Designing a nanobody against cysteine-rich receptor-like protein kinase 19

The target is a Gnk2-homologous domain of cysteine-rich receptor-like protein kinase 19 from Arabidopsis thaliana: TDGGMFMQSARNPLSVKQDQFRDLVLTPMNLAAVEAARSFKKWAVRKIDLNASQSLYGMVRCTPDLREQDCLDCLKIGINQVTYDKIGGRILLPSCASRYDNYAF

The starting nanobody, numbered sequentially like the target, is: EVQLVESGGGVVQPGGSLRLSCAASGFTVSEYPMYWYRQAAGIERELIASILVSGSISYVKSVKGRFTISRDNSENTMYLQMNSLRAEDTGLYYCATLEDYPEEVTSRLHWGQGTLVTVSS

Computed backbone of the complex, before any changes:
């Protein structure tokens, strides 16, 4: 319900084209969001194997006070705001955050 | 266990049409993102079409307007309708889905065996 801050890497996407990139990343990020929302720690990560030599790394988290559905709702807003036109991105909302990048962080 | 079986490939003349099928078992096609890839000889597999759980569909530029991805939940099958085929569309066509392995904290593509499409005069 609060405003947010959206930040993306300046770096270009991996060799995978932009449309393909989003379609491969979106589902693992949403799976991580469900896992985070259900867990007591309120965070989750996912490695995404794009091919034999390329991987992406995603992380999502909520403030520990959020109930499961509120955490999931927050994370879905952030994940869906990313255009996925850069190699990495971060979405910071008042109650949750998500990030993806081409290196483990 | 997740399995994907492609069918419908064959030999067709330029300008012709084919419909490929990807029969799925071990999961429901509407609950997972699904993809079509193709592989020409000596080239890496190329993602050409995708359909997400939301119903969102994407195509690469070389097939947009000619190919149509769809799925039929009652048959648990994804399709690729290919029209206006060109010689450069020749190759092995694979379907794939994104499989999640929570214990490994990893998501990874799962592939079918492929079906051959040959466009020749």
């Amino acid at each position: 319900t609060d405003g947010g801050m959206f930040m993306q890497s300046a770096r270009n996407p991996l060799s995978v084209k932009q449309d393909q990139f989003r379609d491969l990343v979106l589902t693992p990020m949403n799976l991580a969001a469900v896992e985070a929302a259900r867990s007591f720690k309120k965070w989750a990560v996912r490695k995404i194997d794009l091919n034999a030599s390329q991987s992406l790394y995603g992380m999502v988290r909520c403030t520990p006070d959020l109930r499961e559905q509120d955490c999931l709702d927050c994370l879905k807003i952030g994940i869906n705001q990313v255009t996925y036109d850069k190699i990495g991105g971060r979405i910071l909302l008042p109650s949750c955050a998500s990030r993806y990048d081409n290196y483990a962080f | 266990e997740v399995q994907l079986v492609e069918s419908g490939g064959g030999v067709v003349q330029p300008g012709g049409s084919l419909r490929l099928s990807c029969a799925a078992s071990g999961f429901t096609v509407s609950e997972y993102p699904m993809y079509w890839y193709r592989q020409a000889a000596g080239i890496e597999r190329e993602l050409i079409a995708s359909i997400l759980v939301s119903g969102s569909i994407s195509y690469v530029k070389s097939v947009k307007g000619r190919f149509t991805i769809s799925r039929d939940n009652s048959e648990n099958t994804m399709y690729l309708q290919m029209n206006s085929l060109r010689a450069e569309d020749t190759g092995l066509y694979y379907c794939a889905t994104l499989e999640d392995y929570p214990e490994e904290v990893t998501s990874r593509l799962h592939w079918g065996q492929g079906t051959l499409v040959t466009v020749s005069s």

Every structure and outcome here is a computed prediction, with no experiment to confirm it.

What happens to binding when the nanobody carries S58L, V105D and S107W? Its S58, in the CDR2 loop, hydrogen-bonds to target D23. In CDR3, V105 rests on target V45 and S107 on target P28, while their backbones pair with the target strand carrying K47 and D49.

Predicted binding deteriorates sharply, and no reliable bound arrangement emerges. Leucine cannot make the serine's hydrogen bond, but any of the three changes could be responsible. None is kept.

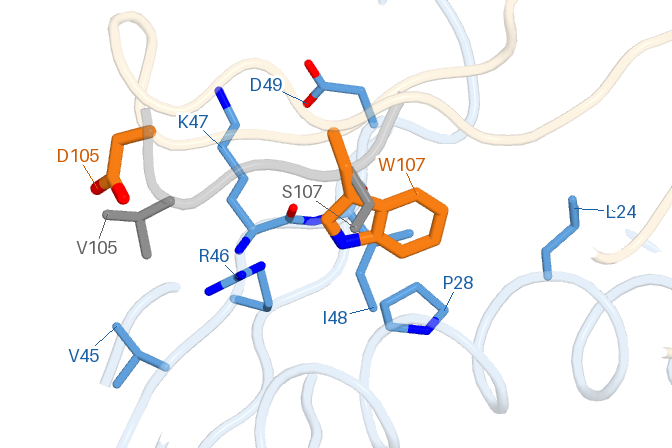
S107W and V105D are overlaid on the earlier pose by target L24, P28 and V45 through D49, with old side chains gray, new ones orange and target residues blue. Each close-up shows one of several predicted models, with close polar atoms joined by dashes; only those that persist from model to model count as bonds in the text.

How does binding shift, if at all, with S107F alone, replacing the small serine that lies against target P28?

It is predicted to shift far downward. The complex is too uncertain to show why, though the surrounding loop, as it stands, may not accommodate the ring. The starting design stays.

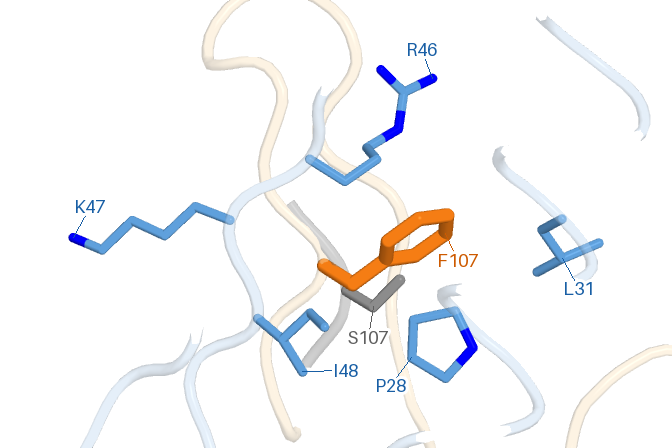
S107F is shown with target P28, L31, R46, K47 and I48.

Is binding stronger or weaker with Y101L, which replaces a CDR3 tyrosine that has no consistent contact with the target?

Weaker, by prediction, so the tyrosine stays. Leucine makes no lasting contact either, so the interface does not explain the result. An effect on the loop's own shape is one possibility.

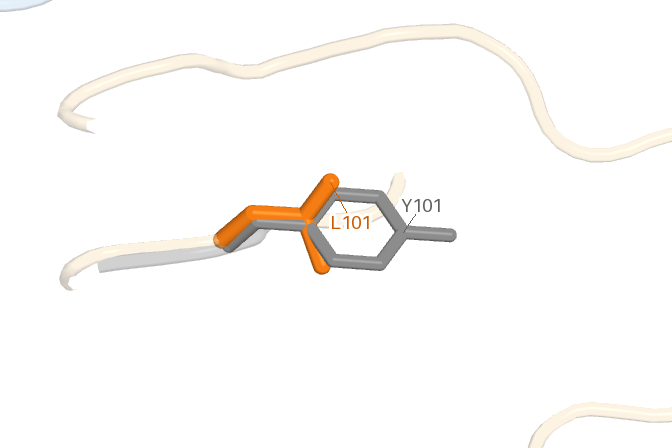
Y101L is shown with no target residue near enough to draw.

What happens if we go with Y32R, S107H and R108K? Binder Y32, in CDR1, has no regular partner, S107 sits against target P28, and R108 forms a salt bridge with target D49.

Computed binding gets much weaker, and the changes are dropped. Lysine preserves the positive charge, though with a shorter reach, but without a dependable structure or separate tests the three effects cannot be untangled.

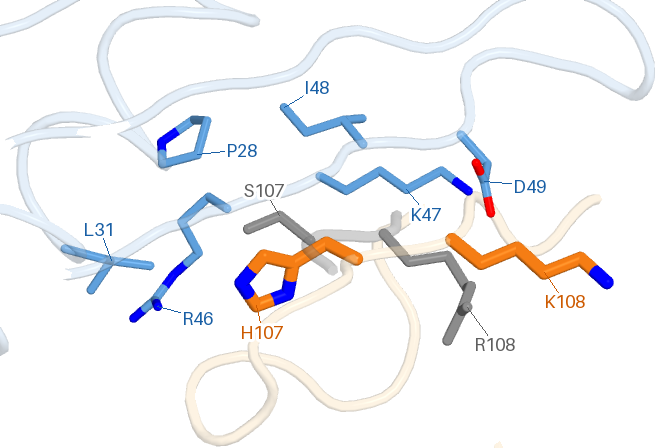
S107H and R108K appear with target P28, L31 and R46 through D49.

What happens when the binder carries V105R? The valine lies against target V45, and its backbone hydrogen-bonds to that of target K47.

Binding is predicted to improve, and R105 joins the best design so far. Arginine preserves both interactions, although it brings its positive charge near target K41. No new favorable contact explains the gain. Perhaps its long hydrocarbon stem suits V45 while its flexible tip limits the repulsion.

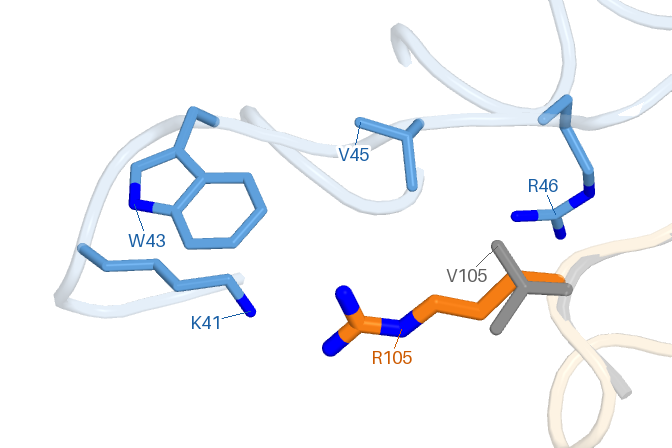
V105R is shown beside target K41, W43, V45 and R46.

How does binding shift with D100S? This CDR3 aspartate touches target L31 and forms a salt bridge with target R46.

Modelled binding falls steeply, and the binder no longer has a well-defined position. A neutral serine cannot replace the charge pairing, which suggests that the salt bridge helps anchor CDR3. D100 is retained.

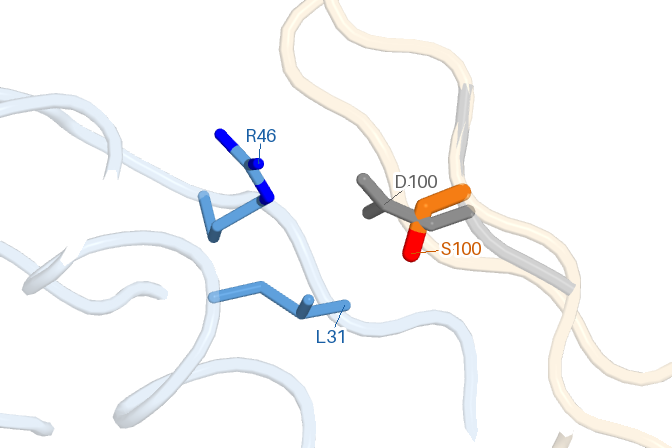
D100S is shown with target L31 and R46.

Stronger or weaker with R105D? The binder's arginine currently lies on target V45, near K41, and pairs its backbone with K47.

Much weaker in the prediction, with no trustworthy complex, so R105 stays. A negative charge near a lysine might look attractive, but aspartate is short and a poor strand former. It probably serves the packing and backbone pairing less well than either valine or arginine.

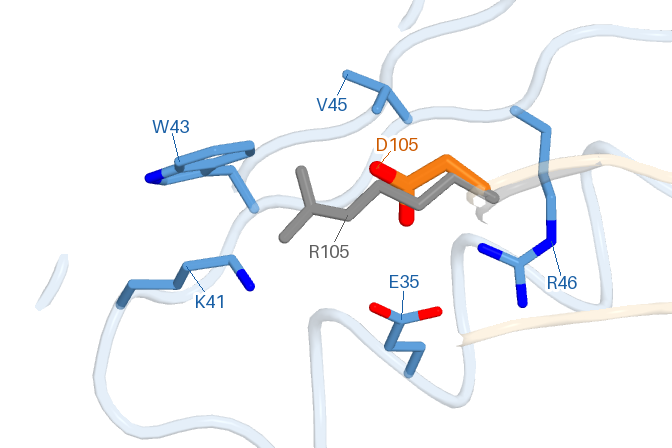
R105D appears with target E35, K41, W43, V45 and R46.

What if we go with P33L, replacing the CDR1 proline that rests on T27 in the target's helix?

Predicted binding gets far weaker, and the change is discarded. The leucine's contacts cannot be read with confidence. Proline is compact and restricts the backbone, so it may help hold CDR1 in a shape that fits the helix.

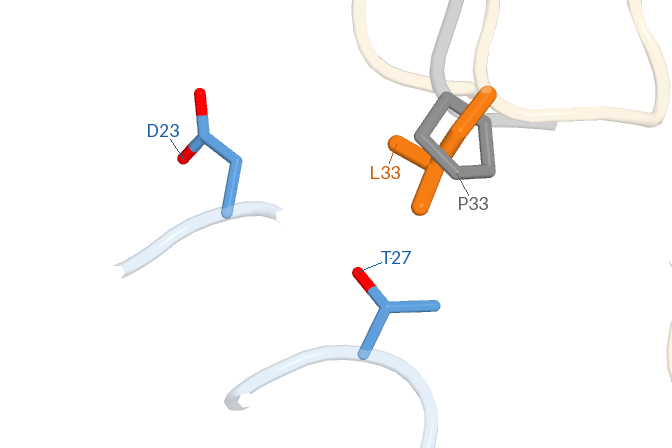
P33L is shown beside target D23 and T27.

What happens when the binder carries S50R, L98R and R105D? In CDR2, S50 hydrogen-bonds to target D23. In CDR3, L98 touches target P28, and R105 lies along target V45 and K47.

Binding is expected to deteriorate greatly, and no clear docking arrangement remains. R105D already causes a large predicted loss alone, so this step says little about the two new arginines. All three changes are left behind.

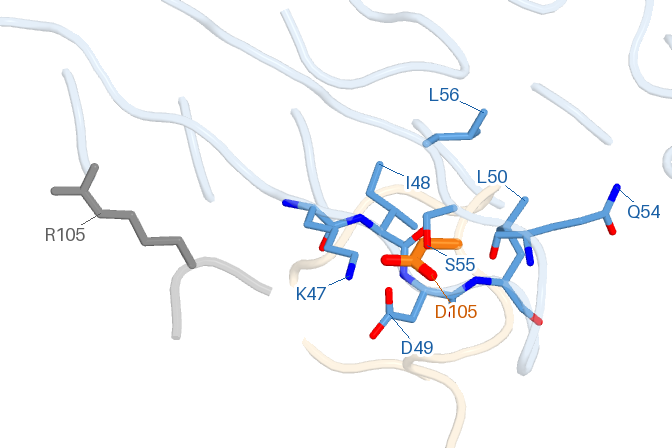
R105D is overlaid on the earlier pose, with target K47 through L50 and Q54 through L56.

Does binding shift with Y35V? This CDR1 tyrosine lies against target D23 and L24 and hydrogen-bonds to the backbone of D23.

It shifts far downward in the prediction, leaving the binder's placement uncertain. Valine has neither the ring's reach nor its hydroxyl, so it probably gives up both packing and a hydrogen bond on the helix. Y35 stays.

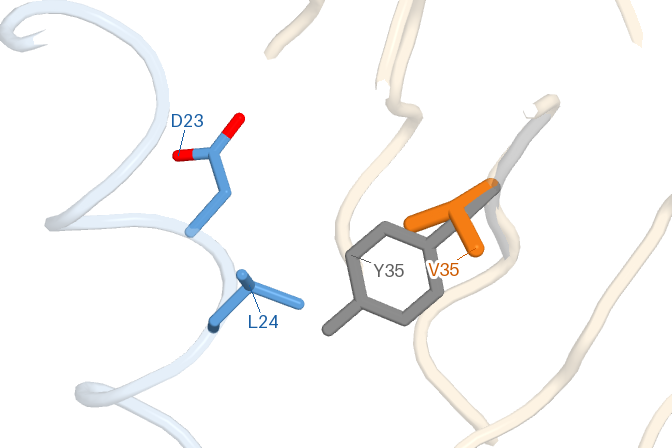
Y35V is overlaid on the earlier pose beside target D23 and L24.

Is binding stronger or weaker with P33Y, which puts an aromatic residue in place of the proline touching target T27?

Far weaker, as computed, and the proline is kept. There is no dependable structure to inspect, but the result echoes leucine's and suggests that this position prefers something compact and rigid.

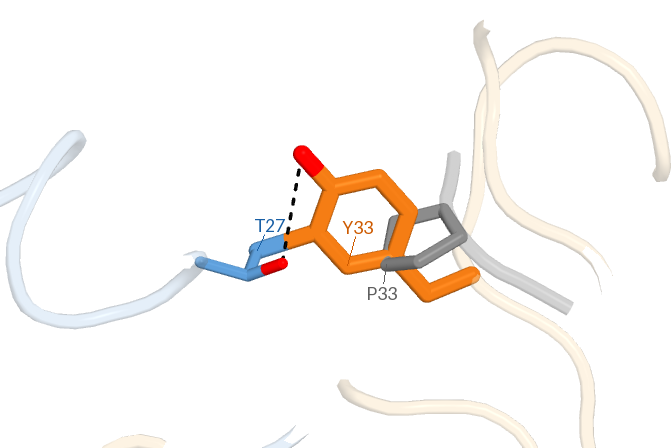
P33Y is shown with target T27.

What happens if we go with L52F, R105G and R108K? Binder L52, in CDR2, leans on target D23, R105 covers target V45, and R108 pairs with the charge of target D49.

Predicted binding gets much weaker, the complex is poorly defined, and nothing is carried forward. Glycine removes the side chain that meets V45 and could loosen the paired backbone, although the other changes may contribute too.

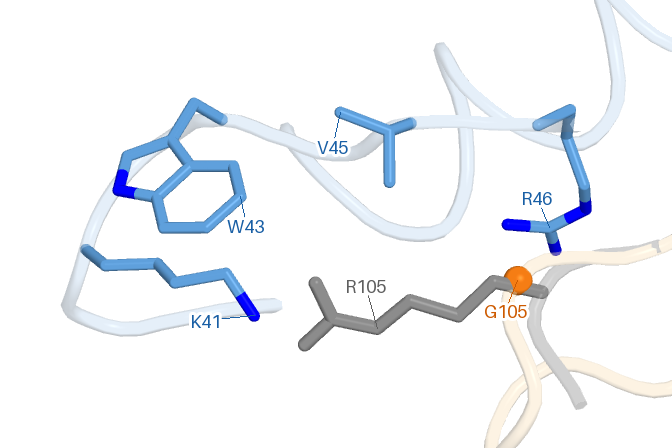
R105G appears with target K41, W43, V45 and R46.

What happens when the binder carries T106E, replacing a CDR3 threonine that rests against target K47?

Binding is predicted to improve, and the best design so far now carries R105 and E106. The glutamate only grazes target R46 and K47, though their positive charges may favor it. Elsewhere, the binder's framework engages: Y37 hydrogen-bonds to the backbone of target L50, and both Y37 and E44 meet target N51. Binder R108 loses its packing and salt bridge with target D49. The gain may therefore come from a change in how the whole nanobody sits.

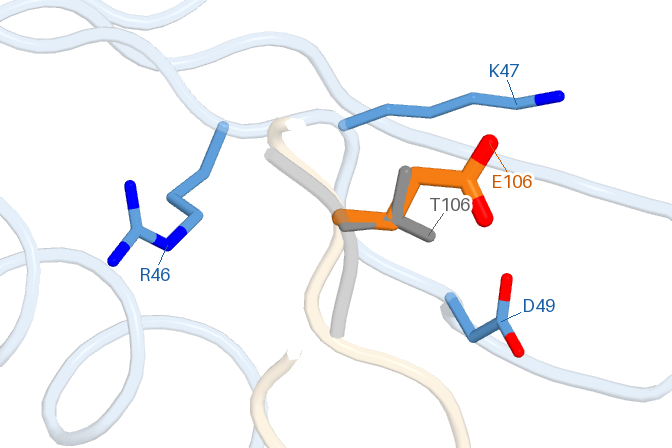
T106E is shown with target R46, K47 and D49.

How does binding shift with P33L in this updated design, where the proline still touches target T27?

Modelled binding shifts downward, so P33 stays. Leucine does reach T27, but binder L98 loses its contact with that residue, and binder E44 loses a hydrogen bond to the backbone of target A52. Leucine seems to preserve the local contact at a cost to the fit elsewhere.

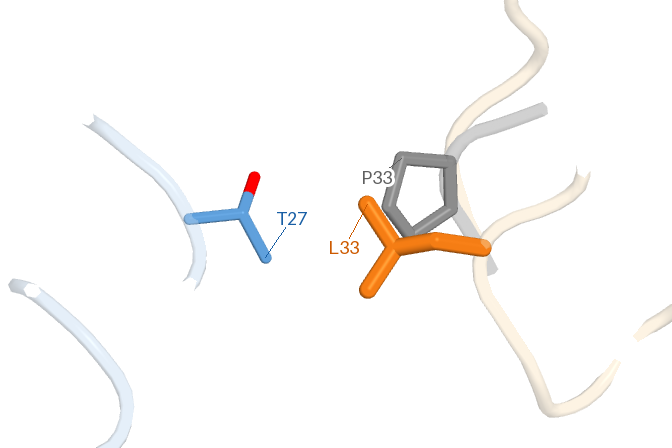
P33L is shown against target T27.

Stronger or weaker with R108K alone, now that the binder's arginine only brushes target D49?

Neither: predicted binding is about equal, and the change is not adopted. Lysine makes similarly marginal contact with D49, so the choice between these two positive side chains appears to matter little in this design.

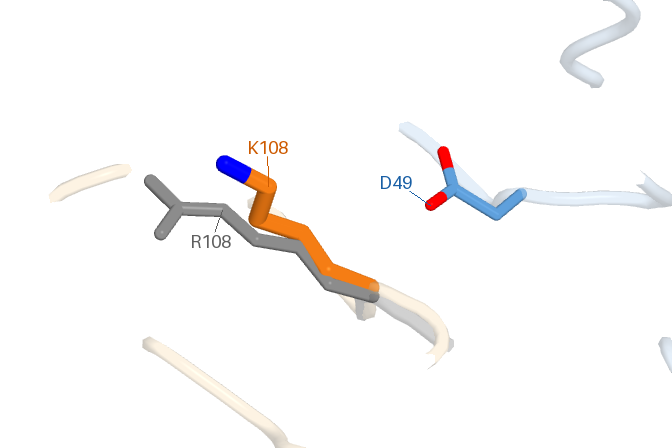
R108K is shown beside target D49.

What if we go with E103G, E106Y and R108K, all in CDR3? Binder E103 has no stable target contact, E106 skims target R46 and K47, and R108 just reaches target D49.

Computed binding gets far weaker, with no settled complex, and the changes are dropped. Since R108K alone is about neutral, suspicion falls on the other two or on the combination. Glycine might make the loop too flexible, but this step does not isolate it.

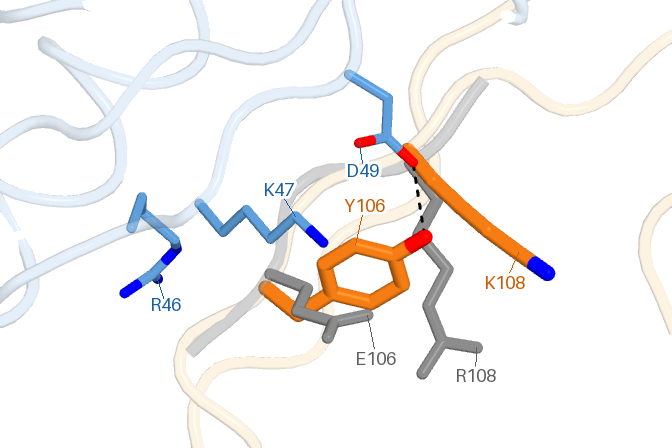
E106Y and R108K appear with target R46, K47 and D49.

What happens when the binder carries S56R, E106W and S107F? Its S56, in CDR2, has no consistent partner, and E106 lightly touches target R46 and K47. Binder S107 rests on target P28 and pairs its backbone with K47 and D49.

Binding is predicted to improve, and all three changes enter the best design so far. R56 forms a salt bridge with target D23, despite the like charge of target R22 nearby. W106 lies across target K47 and D49 and hydrogen-bonds to D49. F107 keeps the backbone pairing and nestles among target P28, L31, R46 and I48, between helix and strand. Binder L109 gains contact with target L50, while binder L98 loses target T27 and binder D100 loses target L31.

The added packing and salt bridge plausibly outweigh those losses, but no single change can take the credit. S107F alone causes a large predicted loss in the starting design, so its effect appears to depend on the residues that accompany it.

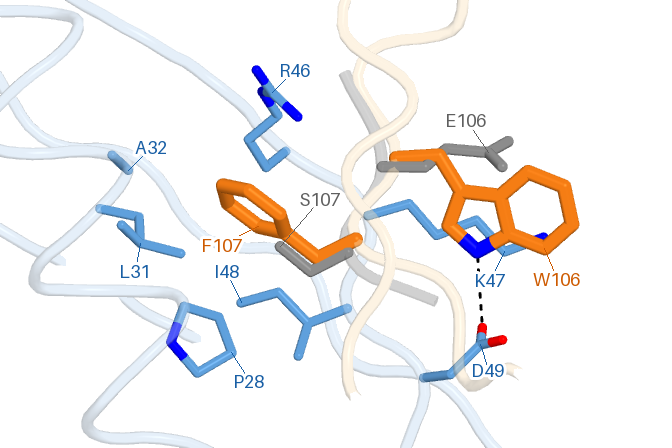
S107F and E106W are shown with target P28, L31, A32 and R46 through D49.

How does binding shift with F107D, replacing the ring that sits among target P28, L31, R46 and I48?

It is predicted to shift far downward, and the binder cannot be placed reliably. Aspartate would remove the ring's packing and put a charge on a largely nonpolar patch, a cost that nearby target R46 apparently cannot offset. F107 stays.

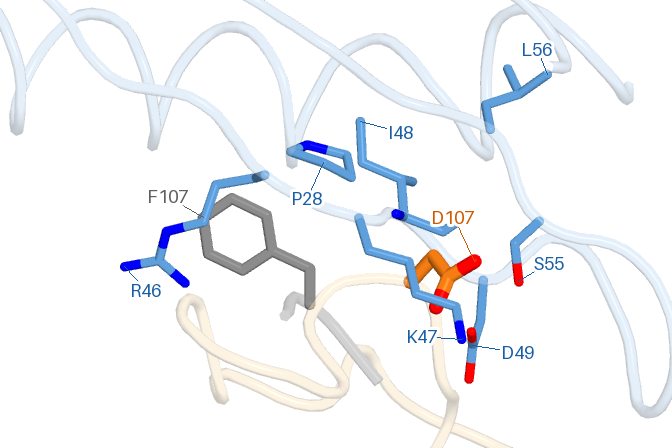
F107D is overlaid on the earlier pose, with target P28, R46 through D49, S55 and L56.

The best design overall carries S56R, V105R, T106W and S107F. It has a confidently modelled interface and is predicted to bind far better than the starting nanobody.

Its sequence is: EVQLVESGGGVVQPGGSLRLSCAASGFTVSEYPMYWYRQAAGIERELIASILVSGRISYVKSVKGRFTISRDNSENTMYLQMNSLRAEDTGLYYCATLEDYPEERWFRLHWGQGTLVTVSS

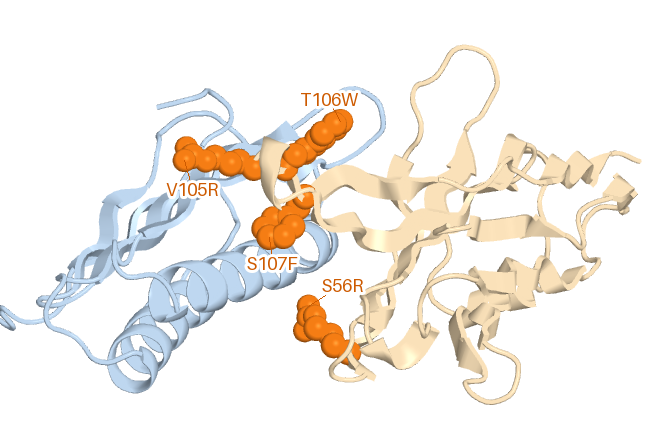
The whole final complex shows the target in pale blue and the binder in pale orange, with side chains that differ from the start as orange spheres.

The predictions favor a binder that holds both the target's helix and its neighboring strand. On the helix, they favor compact P33 against target T27, and Y35 with its ring on target L24 and its hydrogen bond to the backbone of D23. The best design also surrounds target D23 with polar partners, the small hydroxyls of S50 and S58 and the positive R56, though none of these positions is tested alone.

Along the strand, the favored CDR3 pairs its backbone with target K47 and D49 and keeps the negative D100 opposite target R46. Arginine is preferred to valine at binder position 105. Aromatic W106 and F107 are favored in the company of R56 and R105, with the phenylalanine spanning helix and strand. Beyond the strand, binder Y37, E44, L109 and W111 meet the target loop from L50 to S53.

The predictions argue against larger residues at binder position 33, valine at 35, loss of the charge at 100, leucine at 101, and aspartate at 105 or 107. They also argue against adding a ring at 107 in isolation: phenylalanine is favored there only alongside other changes.